Researcher: The binder covers a patch of helices and a neighbouring strand edge on a Streptomyces protein with a MaoC family dehydratase N-terminal domain.

The target sequence is MPRKEIVGYQLPGFSVVVERDPLRFFARTIGDLRPVCHEPAAAHAAGYPDLLVPPTYLFSLEMRRPDAYRALALLGANLRSALHAGETFTYHRQCFAGDRLDFDLKITDYTEKREGKLGLLQRTATVTRLGKPVAELTNVLAVKWDGAA

The starting 79-residue minibinder is MNFEGRRFYVVVVDYDPDGNRVEATARELTEEEFRRLAFMFGIAEANINGSKYLLVLLPIPEDEKLSKDELVRIAESLR

Predicted structure:
């Protein structure tokens, strides 16, 4: 099967409830010390229902899906030969601790470079809350092939 | 990449809708923190109602002494 035929593959839906402590840990780790990301009272004072999710945190939630690397398995790729090459997020609504977020992940592109030695796998997640758009996340995985197709 | 002899940073830059830098931070990470974040992403960009947000993970040779401003410029160059 040509590797390009993976384009259009839809992963099963995945849902997660945003929890305060993992969010706090992520925010601290990236140096985001804004009280609205750490203290519920500060978030409430700012008019938020709970801790504000930092802009890049949604990808860490999406990666919690049990099938995060299913597309690599379908390609026959070695997981150790893949790297995340980049993330792009487009937000429509802010989200907060306590939100249940629904992720729908689809393979949206696959290209090869360096005479087939490097694959670029694009995955796009649509994130919703109660059916309303929150964000789109686009991830590119760089896959190193060992010269065998 | 070989992480031996490296110091690790996360750089975050916020921009206004016109593309001007509003704020930038650089935080040194332990190797454990870096490995956990790098498993997920090396470069991330967000668009939030026209404002931009950039996050970059930087492994820097430990014999290079870089200021916050230098780390920010390196991070921005990798976009």
């Amino acid at each position: 099967m040509p590797r390009k035929e993976i384009v259009g593959y839809q992963l099963p839906g995945f849902s997660v409830v945003v929890e305060r402590d993992p969010l706090r840990f992520f925010a601290r780790t990236i140096g985001d010390l804004r009280p609205v990301c750490h203290e519920p009272a500060a978030a409430h004072a700012a008019g938020y229902p709970d801790l504000l999710v930092p802009p890049t945190y949604l990808f860490s939630l999406e990666m919690r899906r049990p099938d995060a690397y299913r597309a690599l398995a379908l390609l026959g790729a070695n997981l150790r030969s893949a790297l995340h090459a980049g993330e792009t997020f487009t937000y429509h609504r802010q989200c907060f601790a306590g939100d249940r977020l629904d992720f729908d992940l689809k393979i949206t592109d696959y290209t090869e470079k360096r005479e087939g030695k490097l694959g670029l796998l694009q995955r796009t997640a649509t994130v919703t809350r109660l059916g309303k758009p929150v964000a789109e996340l686009t991830n590119v995985l760089a896959v190193k092939w060992d010269g065998a197709a | 990449m070989n992480f031996e002899g490296r110091r690790f940073y996360v750089v975050v830059v916020d921009y206004d809708p016109d593309g001007n830098r509003v704020e930038a931070t650089a935080r040194e990470l332990t190797e454990e923190e870096f490995r956990r974040l790098a498993f997920m992403f090396g470069i991330a960009e967000a668009n939030i109602n026209g404002s931009k947000y950039l996050l970059v993970l930087l492994p820097i040779p430990e014999d290079e002494k870089l200021s916050k401003d230098e780390l920010v410029r390196i991070a921005e160059s990798l976009r």

Modeller: The binder's first helix lies against the target's helices, and its third strand pairs with the target's strand. Every structure and binding effect here comes from computation, not experiment.

Researcher: Binder R27 hydrogen-bonds to target T29's backbone, while binder R36 only grazes target F25. Would the predictions make me regret ordering R27→K + R36→Y?

Modeller: No, predicted binding improves greatly, so both replacements carry forward. K27 bonds to the backbones of target R28 and T29, and Y36 rests against target F25, F26 and T29. An aromatic ring plausibly suits this nonpolar patch, though either replacement could contribute.

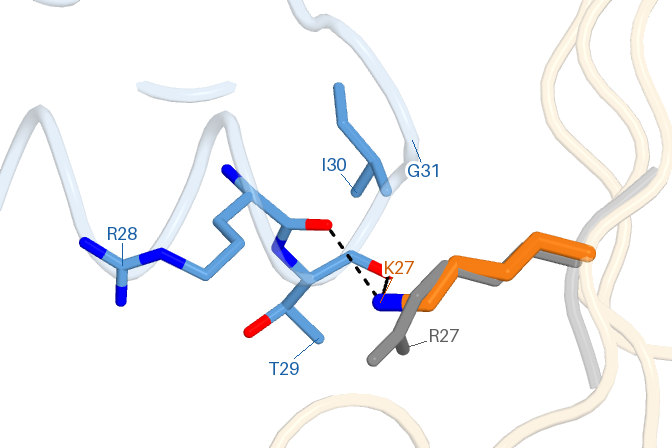
R27→K beside target R28, T29, I30 and G31, with the old side chain gray, the new one orange and target residues blue. Each close-up shows one of several predicted models, with close polar atoms joined by dashes; the text counts only contacts that most of the models share.

Researcher: Besides Y36 on that patch, the binder has I43, backbone-paired with target E87. Would one anticipate weaker binding from Y36→L + I43→A?

Modeller: Yes, much weaker binding is anticipated. L36 reaches only target F25, while A43 keeps the pairing. Reduced coverage of the patch may be responsible, but alanine also favours strands less than isoleucine.

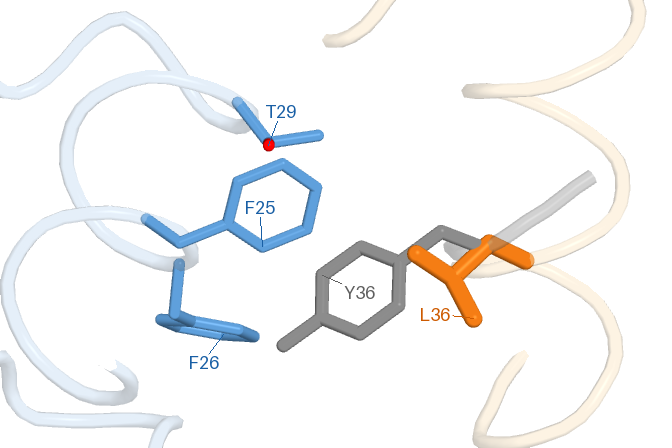
Y36→L beside target F25, F26 and T29.

Researcher: Binder L29 now just brushes target T29, and binder A46 sits against target F89. What's the verdict on L29→K + A46→D?

Modeller: Strongly unfavourable in the prediction. No reliable binding arrangement emerges, so new contacts can't be read. Burying aspartate's charge against a phenylalanine is one plausible cause.

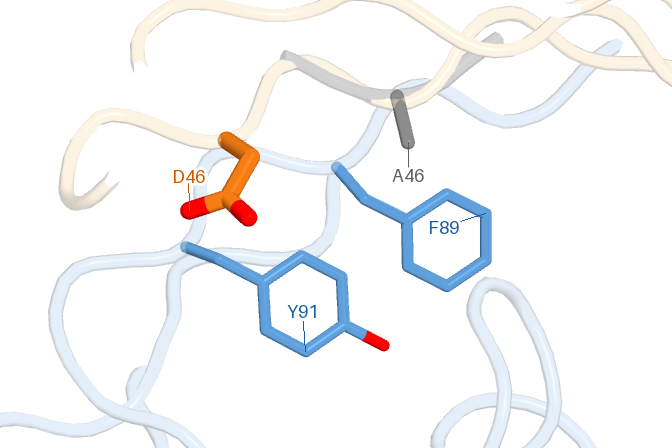
A46→D near target F89 and Y91, with the variant overlaid on the earlier design's pose.

Researcher: Binder I43 pairs with target E87, and binder Y53, on the fourth strand, contacts target P55 and T56. With I43→L + Y53→A, would the complex be more or less stable?

Modeller: Far less stable, as modelled. L43 stays paired, but A53 hardly reaches target P55. Removing the ring probably leaves that surface uncovered, although leucine may contribute too.

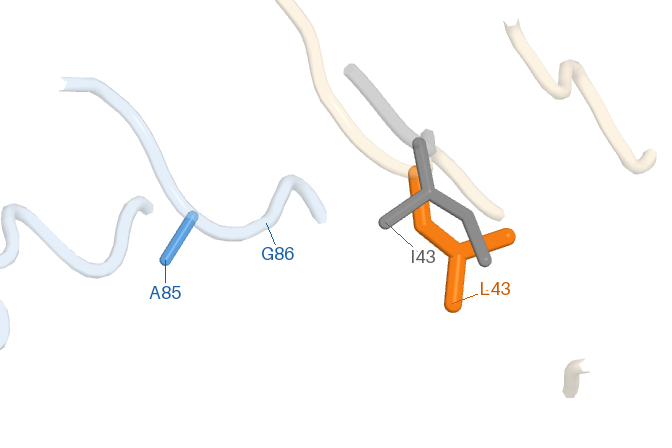
I43→L beside target A85 and G86.

Researcher: Binder Y36 covers target F25, F26 and T29, and binder N47 pairs with target F89 and Y91. Could you say whether Y36→F + N47→L is favourable?

Modeller: No, predicted binding falls sharply. F36 keeps both target phenylalanines but loses T29, and L47 retains the backbone bonds. Tyrosine's hydroxyl may matter, but that can't be separated from the strand replacement.

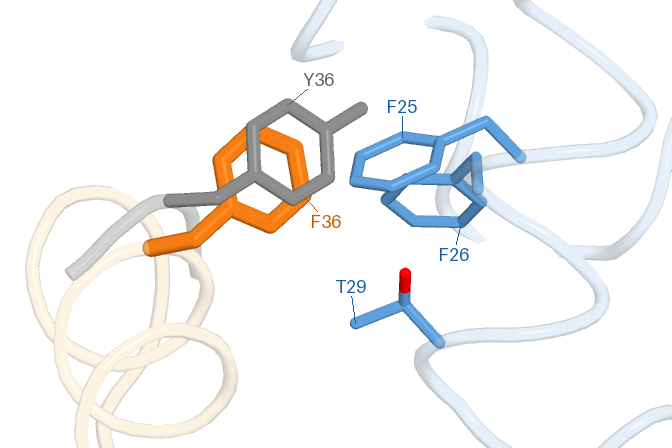
Y36→F beside target F25, F26 and T29.

Researcher: Binder I43 and E45 both pair with target E87, and E45 also with target F89. Would I regret ordering I43→E + E45→W?

Modeller: Probably; computed binding gets much worse. Both backbone links to target E87 disappear, leaving W45 bonded to F89. The strand seems to loosen at one end, perhaps because binder E43 brings negative charge near target E87.

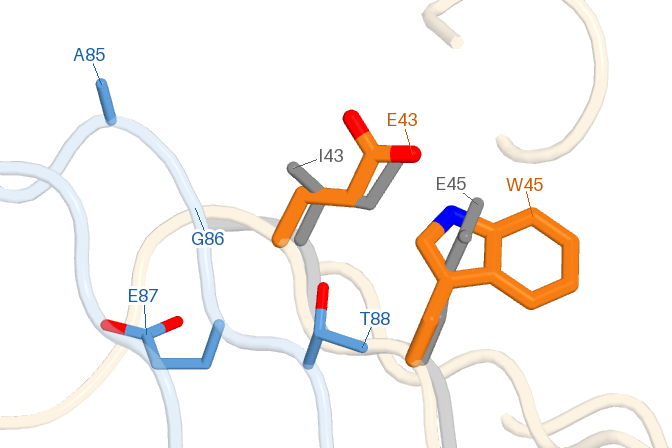
E45→W + I43→E along target A85, G86, E87 and T88.

Researcher: M40, on the binder's helix, touches target F59 and S60, and binder I48 touches target P55 and Y91. Should I expect M40→A + I48→V to bind less well than the best design so far?

Modeller: Yes, far weaker binding is expected. A40 loses target S60, while V48 keeps both partners. Both side chains shrink, so poorer filling of the interface is a likely reason.

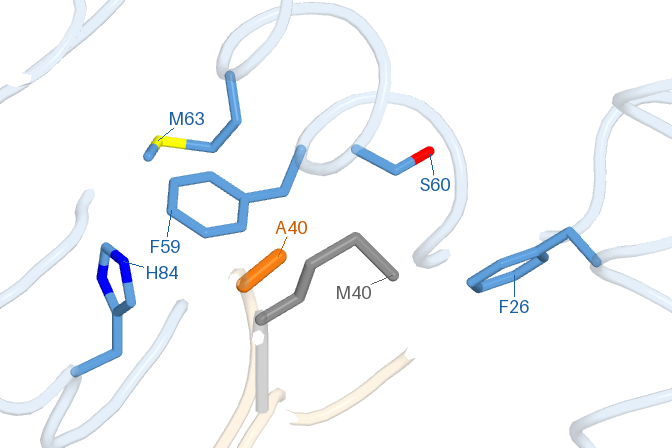
M40→A among target F26, F59, S60, M63 and H84.

Researcher: Binder L37 lies against target T29 and I30, and binder A44 skims target T56, E87 and F89. What's the verdict on L37→N + A44→V?

Modeller: Unfavourable, with much weaker predicted binding. N37 hydrogen-bonds to target T29 but leaves I30, and V44 settles against target T56 and F89. Binder Y36 loses target F26 and T29, suggesting that the helix sits differently and the new contacts don't compensate.

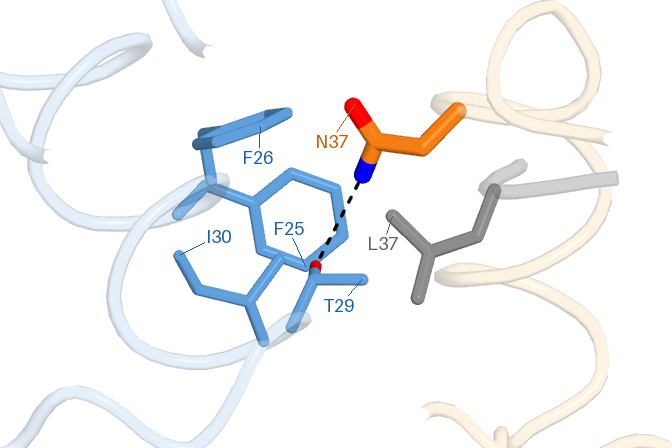
L37→N beside target F25, F26, T29 and I30.

Researcher: Binder V10 and L55 both rest on target I30. Would V10→G + L55→S make the complex more or less stable?

Modeller: Much less stable, by prediction. Both new residues make only glancing contact, and binder Y36 again loses target F26 and T29. Binder D14 gains a salt bridge to target R34, which apparently can't make up for the lost nonpolar packing. Glycine may also weaken the binder's sheet.

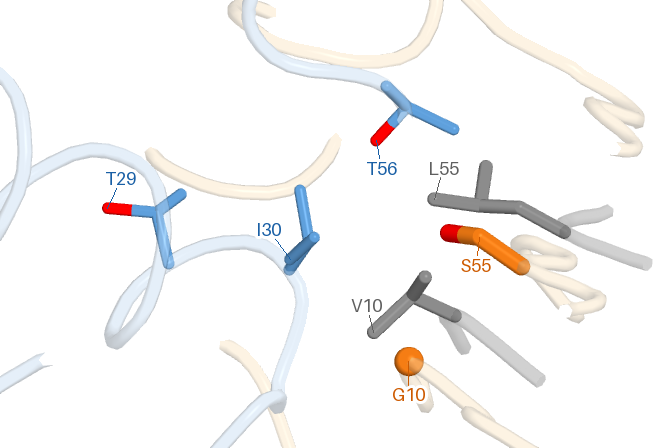
L55→S + V10→G near target T29, I30 and T56.

Researcher: Binder I48 and Y53 share target P55, and also touch target Y91 and T56 respectively. Is I48→E + Y53→F a favourable change?

Modeller: No, it's computed to be very unfavourable. E48 leaves target P55 and only grazes Y91 and Q94, while F53 keeps P55 alone. A carboxylate is probably a poor match for those proline and tyrosine rings.

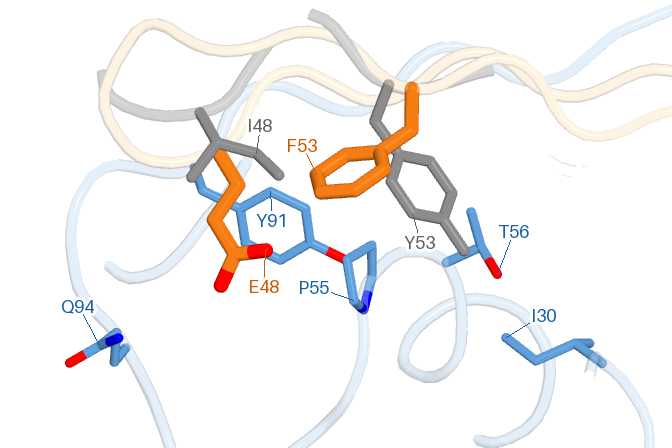
I48→E + Y53→F near target I30, P55, T56, Y91 and Q94.

Researcher: Binder E45 pairs with target E87 and F89, and I48 touches target P55 and Y91. Is E45→D + I48→V an order I'd regret?

Modeller: Probably; predicted binding drops a long way. Both positions keep their partners, so the contacts don't explain it. Aspartate is a poor strand former, and valine features in an earlier losing design, but neither is tested alone.

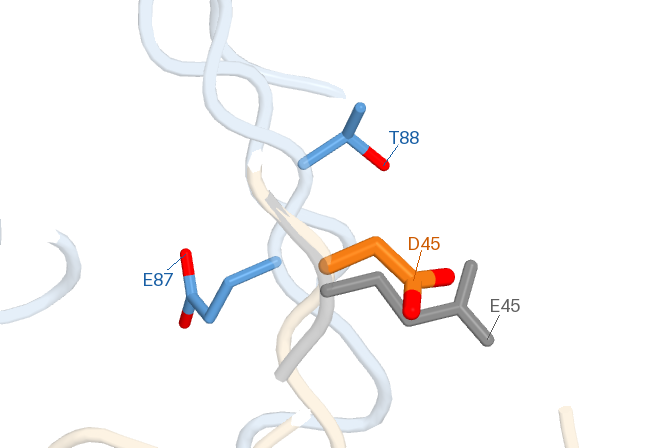
E45→D beside target E87 and T88.

Researcher: Binder R6 has no consistent target contact, and Y53 touches target P55 and T56. Would one anticipate weaker binding from R6→K + Y53→H?

Modeller: No, better binding is anticipated, and both replacements join the best design so far. K6 makes no consistent contact either, H53 keeps target P55, and binder A46 gains target Y91. A smaller ring might let the neighbouring strand settle closer, though K6 could act indirectly.

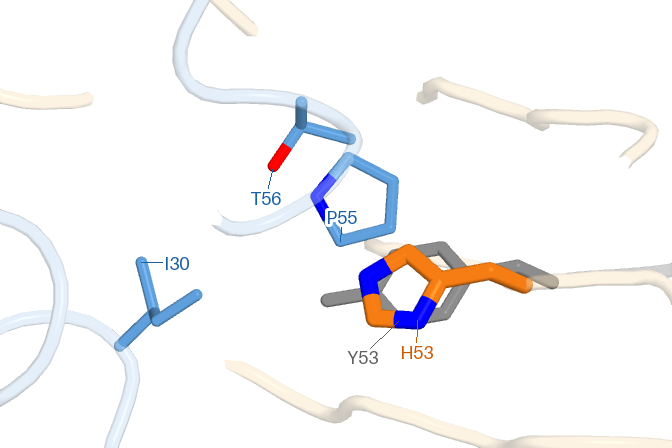
Y53→H near target I30, P55 and T56.

Researcher: Binder E33 touches target T29, and A44 lightly meets target T56, E87 and F89. What's the verdict on E33→K + A44→E?

Modeller: Unfavourable, with weaker modelled binding. K33 keeps target T29. E44 presses against target T56 and E87 and bonds to E87's backbone, but brings like charges together. Binder Y36 also loses target F26 and T29, so repulsion and disturbed packing may both count.

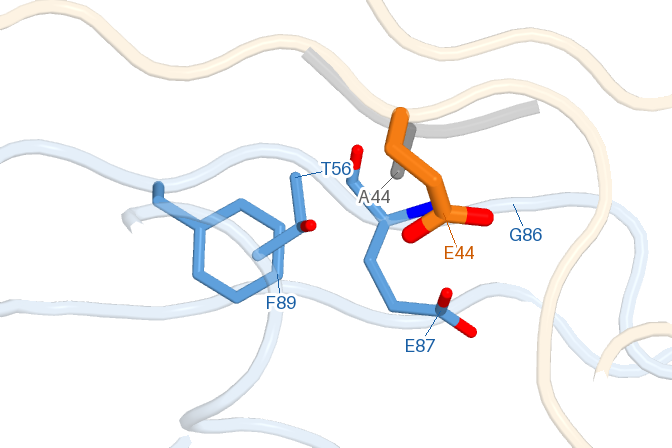
A44→E among target T56, G86, E87 and F89.

Researcher: Binder L29 brushes target T29, while binder F39 contacts target Y69 and bonds through its backbone to target H84. Is the complex more or less stable with L29→F + F39→N?

Modeller: It's predicted to be far less stable. F29 gains contact with target T29, but N39 loses both Y69 and the H84 bond, and binder L37 loses target I30. The ring at binder position 39 plausibly anchors that end of the helix.

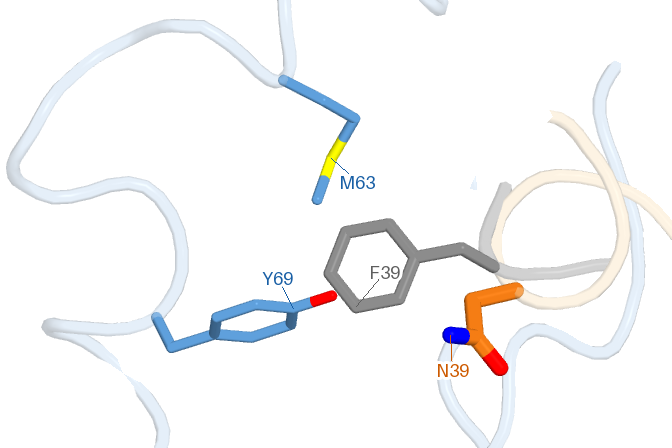
F39→N near target M63 and Y69.

Researcher: With L29 at the fringe of target T29 and I48 on target P55 and Y91, is the binder change L29→I + I48→L favourable?

Modeller: No, expected binding is much weaker. Both keep their partners, but binder A46 loses target Y91. Side-chain shape may matter at position 48, though the contacts say little about so large a drop.

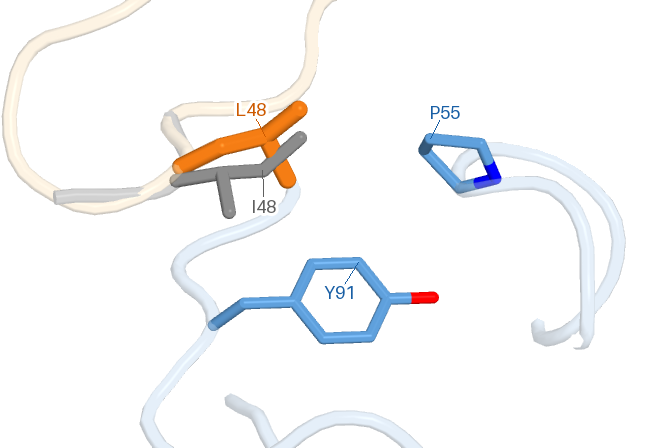
I48→L beside target P55 and Y91.

Researcher: Binder L37 now touches target F26, T29 and I30, while A44 still skims target T56, E87 and F89. Would I regret ordering L37→F + A44→K?

Modeller: Probably; predicted binding gets worse. F37 keeps its partners and K44 reaches target F59, E87 and F89, but binder F41 loses target F26 and T56. The extra bulk may crowd neighbouring residues.

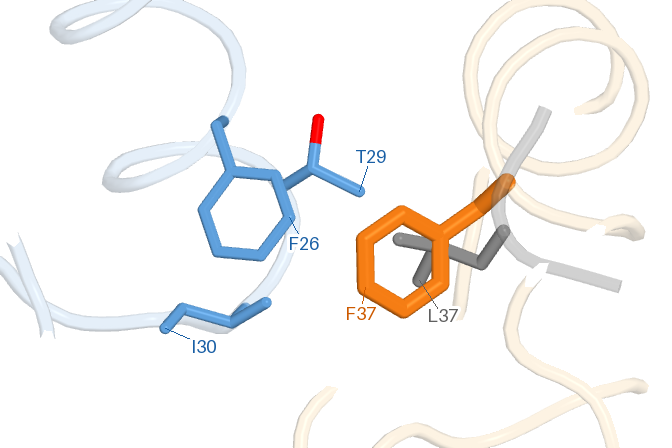
L37→F beside target F26, T29 and I30.

Researcher: Binder T25 has no lasting target contact, and I43 pairs with target E87. Would one anticipate weaker binding from T25→S + I43→V?

Modeller: No, comparable binding is anticipated, and neither replacement is kept. S25 stays uninvolved and V43 keeps the pairing. Valine, like isoleucine, branches next to the backbone and favours strands, which may explain the tolerance.

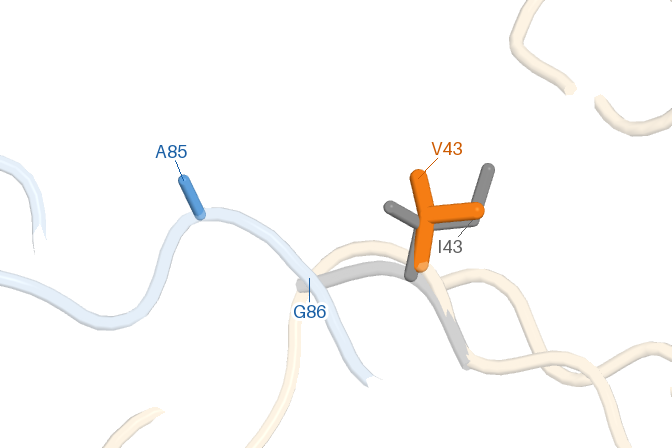
I43→V beside target A85 and G86.

Researcher: Binder K27 bonds to the backbones of target R28 and T29, and Y36 covers target F25, F26 and T29. What's the verdict on K27→R + Y36→R?

Modeller: Unfavourable, with far weaker computed binding. R27 loses the bond to target R28, and R36 makes no stable contact. Restoring the starting residues supports the value of the lysine and tyrosine as a pair, without separating their contributions.

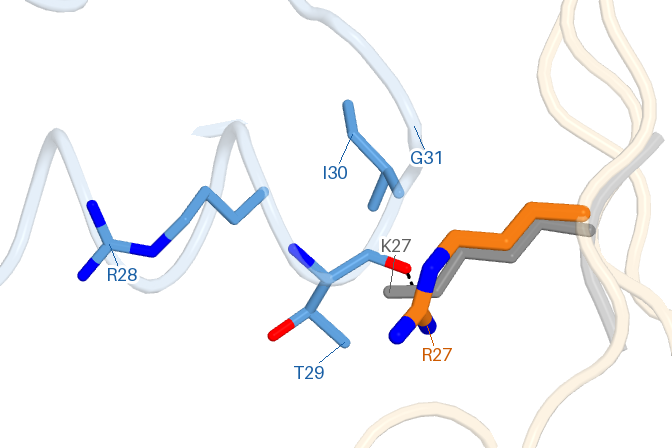
K27→R beside target R28, T29, I30 and G31.

Researcher: Which design is best overall, and what does this target want?

Modeller: The best carries R6→K + R27→K + R36→Y + Y53→H and is predicted to bind far better than the start, with a confidently modelled interface.

Its sequence is MNFEGKRFYVVVVDYDPDGNRVEATAKELTEEEFRYLAFMFGIAEANINGSKHLLVLLPIPEDEKLSKDELVRIAESLR

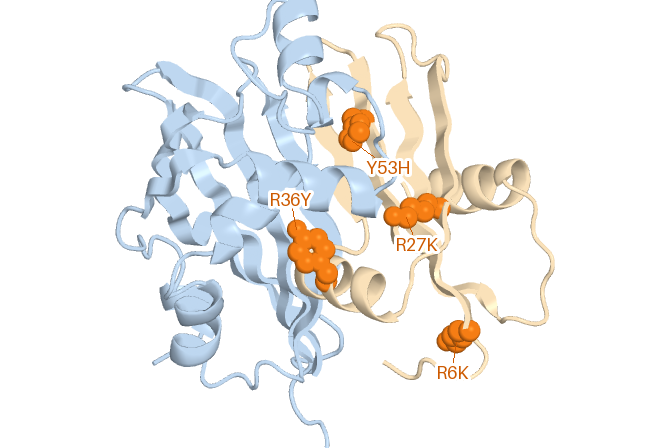
The whole final complex, with the target pale blue, the binder pale orange and side chains that differ from the start as orange spheres.

Modeller: The predictions favour covering target F25, F26, T29 and I30 with binder Y36 and the nonpolar V10, L37 and L55, with K27 bonding to the target's backbone nearby. They favour large nonpolar side chains at binder 39 to 41, facing target Y69 and F59.

Along target E87 to Y91, they favour unbroken backbone pairing through binder 43, 45 and 47, with isoleucine or valine at 43 and alanine at 44 and 46. Around target P55, the preferred binder residues are I48 and H53.

Because replacements come in pairs, these individual preferences are inferences. The predictions argue against shrinking the nonpolar contacts, enlarging binder position 44, and placing acidic side chains against target E87, F89 or Y91.